The starting design is a 71-residue helical minibinder that lies against a largely helical face of L-2-amino-thiazoline-4-carboxylic acid hydrolase from Hadesarchaea archaeon DG-33-1. All structures and binding outcomes here are computed predictions, and none comes from an experiment.

Target sequence: MKRIEELSKEEQDIVRDTTTYMGLAMAYRERYGDESLEVLRSFGEKMSTKIGNELKQKGIKGSGVEDLRKMNDLQTEDFPDETFKYEVEANKLRIIREVPSLCPMILVSKELNIPLRTVCENLAFPQFHAIMKTVNPNVKHTCIEISEQRCVHDLEI

Starting binder sequence: MDIHEILKALREIFANGKNDDEVDKALEAILKVTEKLAKESDDEDEREQYQILAEFLRGLLKRERRRREEQ

Predicted structure:
């Protein structure tokens, strides 16, 4: 697994910003309780929607499974060590992310000493879903598997 | 002040705020700065990001004030 120093400037900024945002979420939760995390999730979802709309301008014209795949390629192009396998069906895209890839969420989890699933469920999954909804507003996201070595996601339309 | 610094300030407010009046005043101050940036920033993408953040901050203030009224 790479260390923070081995990351590009852009990757380091993502880790920094994600760590700050997750730290904010945890502080808010501690002060106001779990119900309050929905407000923070909304902010992350709106920022992710803006990102998705910007990325669509790079050649995503449709709303099908192939367009979802293109969106994943675009949003991950700045992470050259990440590898993905796709299993494509008429109305479903399975995304298999394999090690050894660097996931900023793993680094955030270690830096804040909180479980990886907690980081992903409160931050990464809602933001990923929001980005993919810019391609198809009816898309449903399911996390099939999550670990430091591998994660598997289904996008259904 | 960029969005990262604003988020750090919010984290400090929620972690260290001693009472509801201090939190309210701090949130309102950050909102005013954010609204100014949303209006005056030279970069269109930055202005849009600050607009989203300002909407978020308005929501936080409204939610915090409602919660205080119910206590």
């Amino acid at each position: 697994m790479k260390r923070i120093e081995e990351l590009s400037k852009e990757e380091q900024d993502i880790v920094r910003d994600t760590t700050t945002y997750m730290g904010l979420a945890m502080a808010y939760r501690e002060r106001y309780g779990d119900e309050s995390l929905e407000v923070l999730r909304s902010f992350g979802e709106k920022m992710s929607t803006k990102i998705g709309n910007e990325l669509k301008q790079k050649g995503i014209k449709g709303s099908g499974v192939e367009d979802l795949r293109k969106m994943n390629d675009l949003q991950t192009e700045d992470f050259p060590d990440e590898t993905f396998k796709y299993e494509v069906e008429a109305n479903k895209l399975r995304i298999i992310r394999e090690v050894p890839s660097l996931c900023p969420m793993i680094l955030v989890s270690k830096e804040l000493n909180i479980p990886l699933r907690t980081v992903c469920e409160n931050l990464a999954f809602p933001q990923f879903h929001a980005i993919m909804k810019t391609v198809n507003p009816n898309v449903k996201h399911t996390c099939i598997e999550i670990s430091e070595q591998r994660c598997v996601h289904d996008l259904e339309i | 002040m960029d969005i990262h610094e604003i988020l750090k300030a919010l984290r400090e407010i929620f972690a260290n705020g001693k009472n509801d009046d201090e939190v309210d005043k701090a949130l309102e101050a950050i909102l005013k700065v954010t609204e100014k940036l949303a209006k005056e920033s030279d970069d269109e993408d930055e202005r849009e990001q600050y607009q989203i953040l300002a909407e978020f901050l308005r929501g936080l203030l409204k939610r915090e004030r409602r919660r205080r009224e119910e206590q």

Binder helix 1 runs along the target from R16 to Y32, touching it through H4, L10, R11 and F14. G17 in the following loop and D20 in helix 2 meet target R31, while helix 3 extends from target K50 across F43 and V39 to Y32. Each design is made from, and compared with, the baseline, meaning the best design so far.

The first design carries I52F and is predicted to bind far more weakly. In helix 3, I52 sits among target F43, K46, M47 and K50. The phenylalanine variant cannot be placed reliably on the target, perhaps because a rigid ring fits this space poorly.

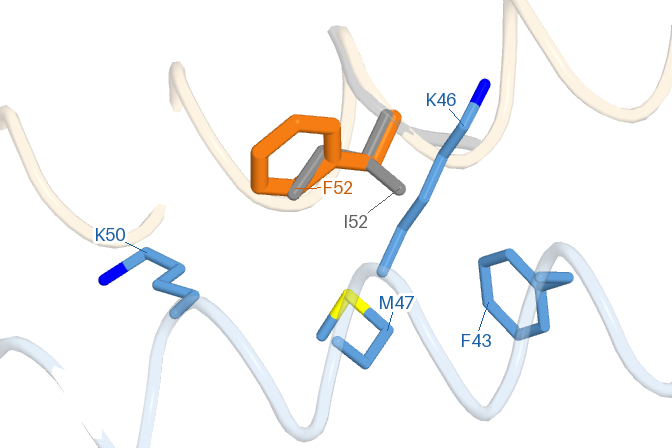
I52F laid onto the earlier pose, with the old side chain in gray, the new one in orange and target F43, K46, M47 and K50 in blue. Here and below, any dashes link polar atoms that lie close in one sampled model; only those that persist from model to model count as bonds in the text.

With F14V, predicted affinity is essentially unchanged, and the baseline stays. Valine keeps the contacts of F14 with target A27, Y28 and R31, gives up L24 and Y32, and adds a backbone hydrogen bond to R31. Binder D20 gains a hydrogen bond to target Y32, so gains and losses may cancel.

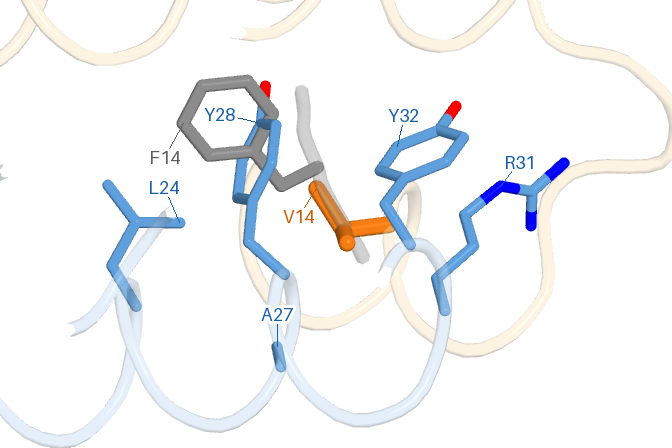
F14V beside target L24, A27, Y28, R31 and Y32.

F56G sends computed binding sharply down. The original ring, in the middle of helix 3, covers a hydrophobic patch formed by target V39, L40 and F43. Glycine has no side chain to bury there and also tends to destabilize helices, either of which could explain why no dependable pose emerges.

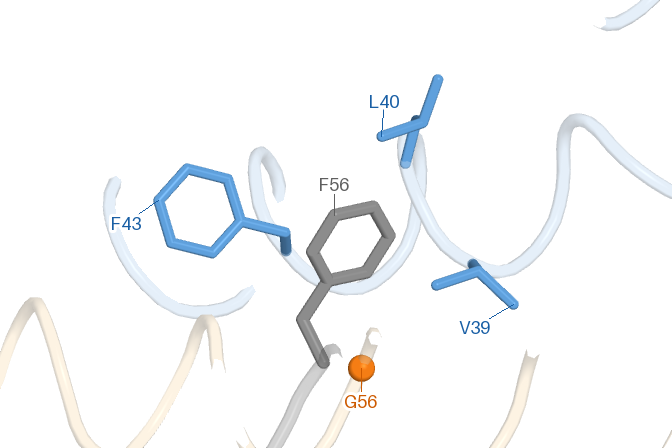
F56G with target V39, L40 and F43.

For E64Q, predicted affinity is lower. Binder E64 only grazes target Y32, whereas glutamine rests against it and forms hydrogen bonds to both Y28 and Y32. Farther along the helix, binder Q49 and I52 lose contact with target K50. That loss may outweigh the new bonds, but the local contacts alone do not explain the result.

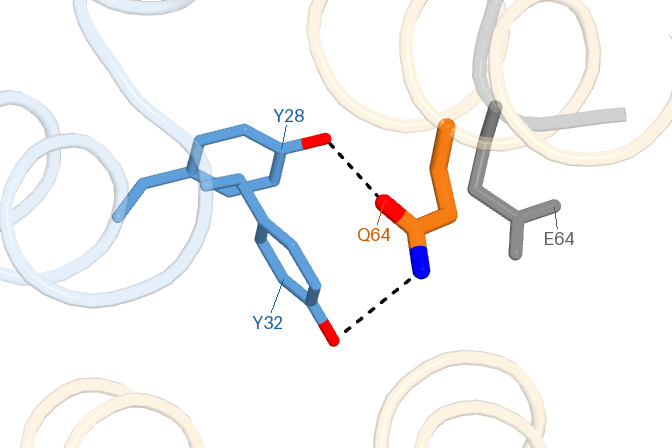
E64Q next to target Y28 and Y32.

The G17A design is predicted to bind much more weakly. G17 lies in the loop after helix 1, where its backbone forms a hydrogen bond to target R31. With alanine, the binder's placement becomes uncertain. The turn may need a backbone conformation that glycine adopts more easily.

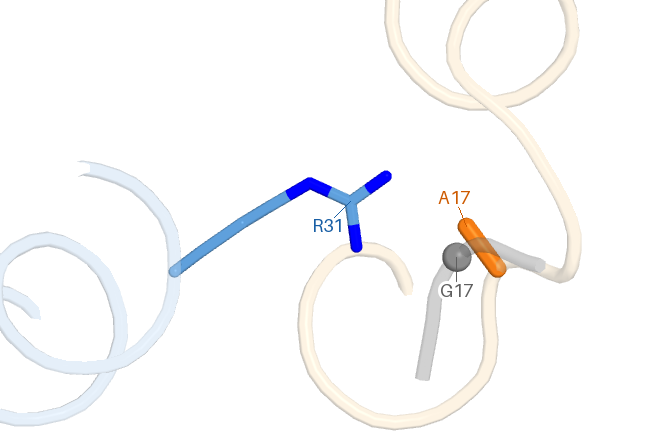
G17A laid onto the earlier pose, near target R31.

Computed binding falls steeply with E48D. Binder E48 lies against target K50 and forms a salt bridge with it, close to the like charge of target E54. Aspartate keeps the charge but is one methylene shorter, and the variant has no well-defined pose, which suggests that charge alone is insufficient here.

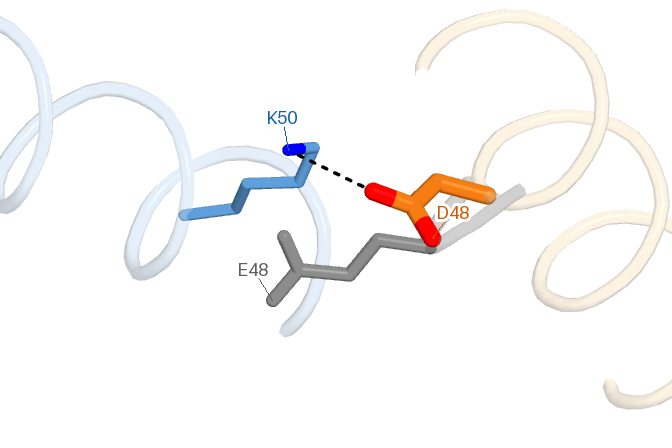
E48D and target K50.

R11I gives a far lower predicted affinity. In helix 1, R11 rests on target G23 and L24 without forming a salt bridge. No reliable complex is obtained with isoleucine, whose short, branched side chain may be unable to lie along this surface as the long, flexible arginine does.

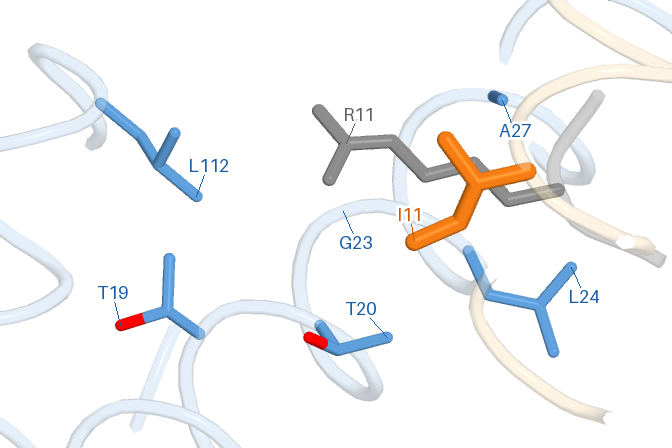
R11I among target T19, T20, G23, L24, A27 and L112.

The replacement E48F is predicted to weaken binding greatly. Phenylalanine cannot form the salt bridge that glutamate makes with target K50, and the model finds no convincing placement for the variant. Taken with E48D, this suggests that both the reach and the charge of glutamate matter.

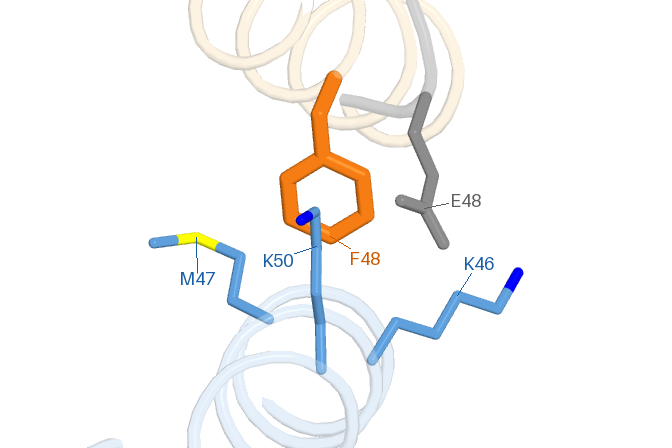
E48F alongside target K46, M47 and K50.

With E64D, computed binding drops a long way. The variant has no trustworthy pose, and the faint contact between binder E64 and target Y32 does not account for so large an effect. Both conservative replacements at this position, one removing the charge and one shortening the chain, fare worse than glutamate.

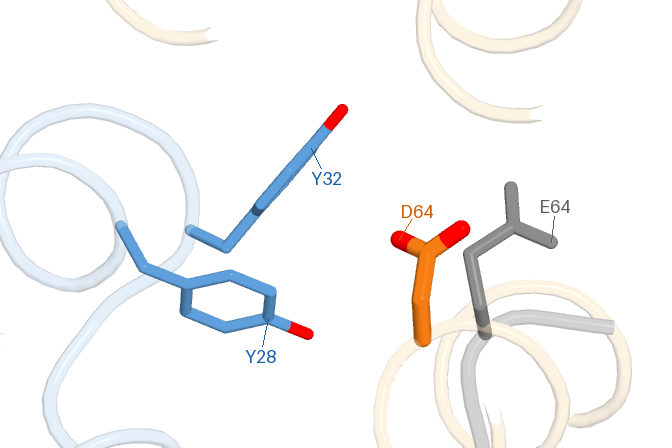
E64D near target Y28 and Y32.

Predicted affinity is much lower for L10W. Binder L10 makes a hydrophobic contact from helix 1 to target L24. The much larger tryptophan may crowd the interface or the binder's own helices, although the pose is too uncertain to tell which.

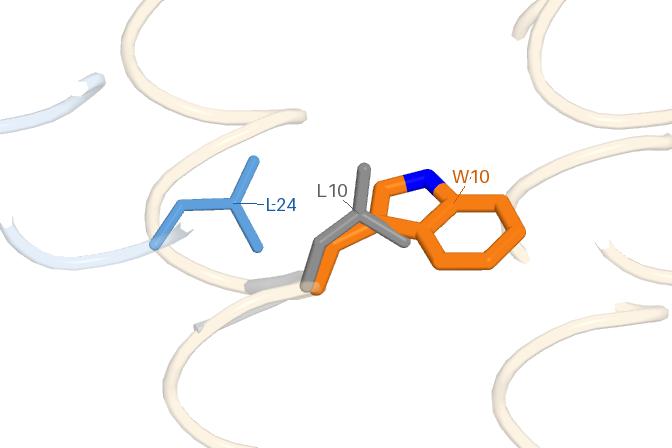
L10W laid onto the earlier pose, facing target L24.

The R63I design is predicted to bind far more tightly and becomes the baseline. Arginine at this helix 3 position touches target V39, whereas isoleucine settles against Y32, E35 and S36, and the whole binder shifts. In helix 1, L7 gains target D17 and Y21, H4 stops packing against T20, and R11 moves from G23 and L24 to T20. A compact hydrophobic side chain may let the binder seat better, so the benefit need not be purely local.

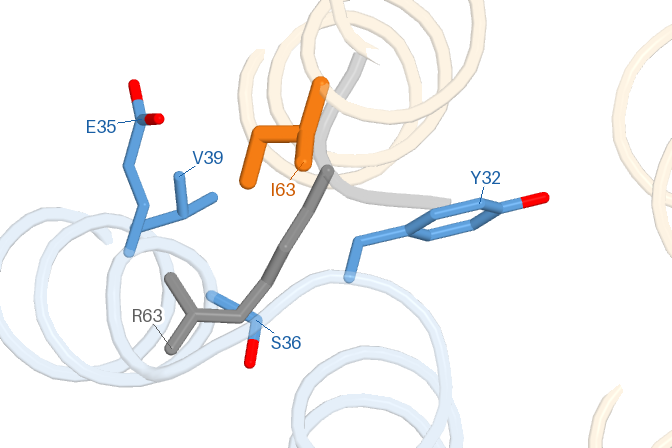
R63I with target Y32, E35, S36 and V39, the old binder laid onto the new pose.

On the R63I baseline, I52F lowers predicted affinity by a wide margin. Isoleucine now touches target F43, K46 and M47, while phenylalanine keeps F43 and M47 but loses K46. Among other rearrangements, binder D24 loses a hydrogen bond to target Y28. The poor result in both backgrounds suggests that the site suits the smaller aliphatic shape.

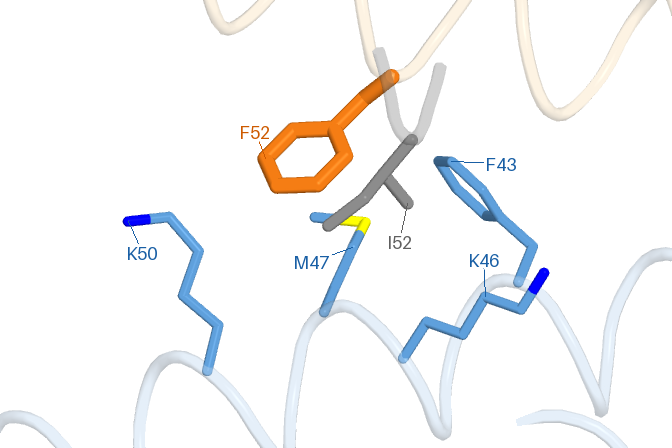
I52F amid target F43, K46, M47 and K50.

When E48D is added to the same baseline, computed binding goes down. In this pose binder E48 leans on target K50 without a salt bridge, whereas aspartate keeps the contact and forms one. The contacts therefore do not explain the decline, and a new charge pair is no guarantee of improvement.

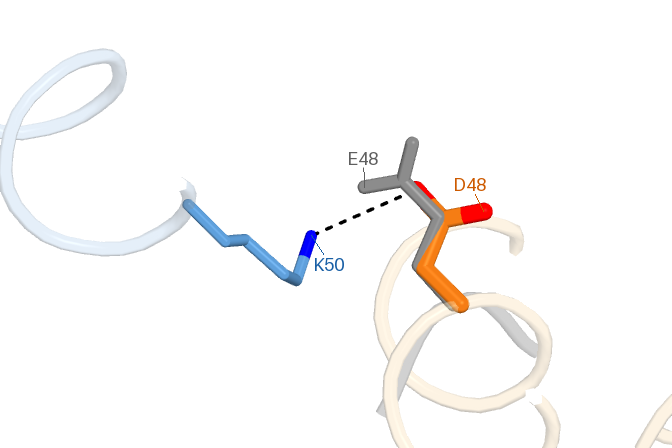
E48D beside target K50.

F14V, now combined with R63I, has a higher predicted affinity and is carried forward. In the shifted pose F14 touches target G23 and A27. Valine instead meets A27, Y28 and R31, with a backbone hydrogen bond to R31, and binder H4 gains packing against target R16 and D17. The same replacement is neutral in the starting design, possibly because phenylalanine there already reaches target Y28 and R31. The baseline is now F14V/R63I.

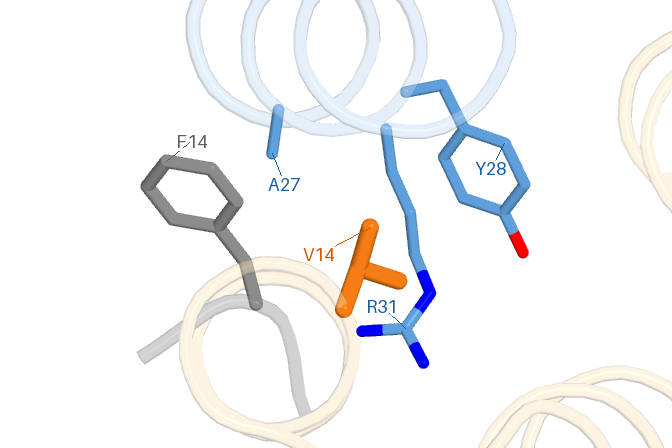
F14V with target A27, Y28 and R31, the old binder laid onto the new pose.

The design that adds F56S is predicted to bind more weakly. Serine retains contact with target F43 but loses V39 and L40, which the phenylalanine also covers. Binder L7 and L60 pick up target F43 and L40, respectively, apparently without making up the difference. As with glycine, the result points to a need for a large hydrophobic side chain here.

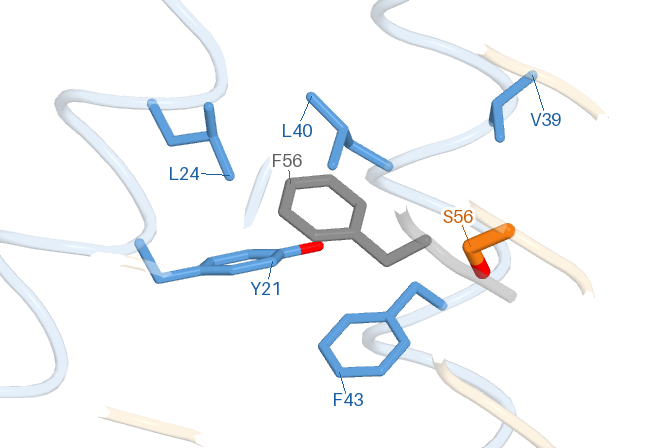
F56S among target Y21, L24, V39, L40 and F43.

K8D leaves computed binding about where it is and is not kept. Binder K8, in helix 1, hardly reaches target T20, and aspartate forms a hydrogen bond to it. At the rim of an interface such a bond may simply substitute for one to water, which would fit the tolerance of a charge reversal here.

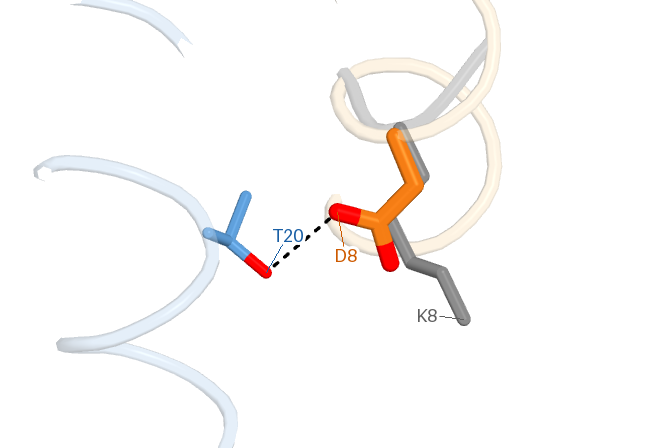
K8D next to target T20.

For H4Y, predicted affinity holds roughly level, so the baseline retains histidine. Both rings lie against target R16, D17 and Y21, and the hydrogen bond switches from D17 with histidine to Y21 with tyrosine. The two polar aromatic side chains appear to do equivalent work.

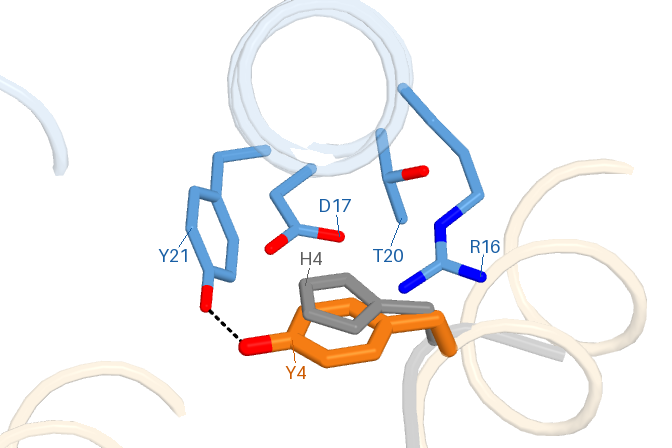
H4Y with target R16, D17, T20 and Y21.

The best design overall is F14V/R63I. It is predicted to bind far more tightly than the starting design, and its interface is modelled with confidence.

Final binder sequence: MDIHEILKALREIVANGKNDDEVDKALEAILKVTEKLAKESDDEDEREQYQILAEFLRGLLKIERRRREEQ

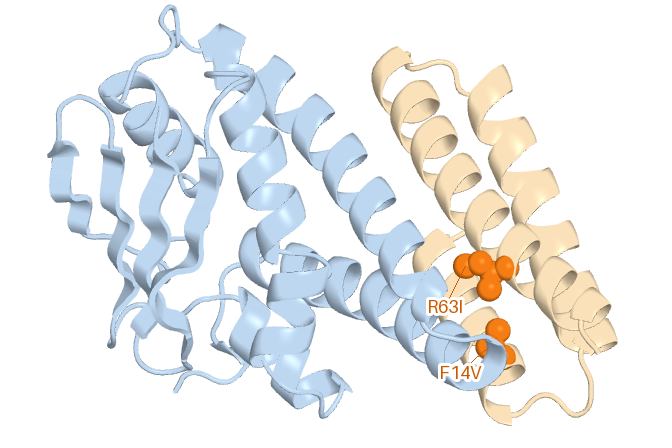
The whole final complex, with the target in pale blue, the binder in pale orange and the side chains of F14V/R63I as orange spheres.

Against this target, the predictions favor a binder whose helix 3 presents hydrophobic side chains of well-matched size: isoleucine at 52 against target F43, K46 and M47, phenylalanine at 56 over V39, L40 and F43, and isoleucine at 63 beside E35 and S36. With I63 in place, they favor a small valine at binder position 14, against target A27, Y28 and R31. The rest of helix 1 contributes L7 on target T20 and Y21, L10 on L24, and the long R11 on G23 and L24. Binder position 4 accepts histidine or tyrosine, and position 8 lysine or aspartate.

Around this core, binder D20, D45, E55 and R66 pair with target R31, K50, K46 and E35, respectively, although no replacement tests those pairs. The predictions prefer glutamate at binder position 48 in both backgrounds tried and, in the starting design, glutamate at 64 and glycine at 17. They disfavor bulky aromatics at binder positions 10, 48 and 52, isoleucine at 11, small residues at 56, and shortened or uncharged substitutes for either glutamate, even when these add a hydrogen bond or salt bridge.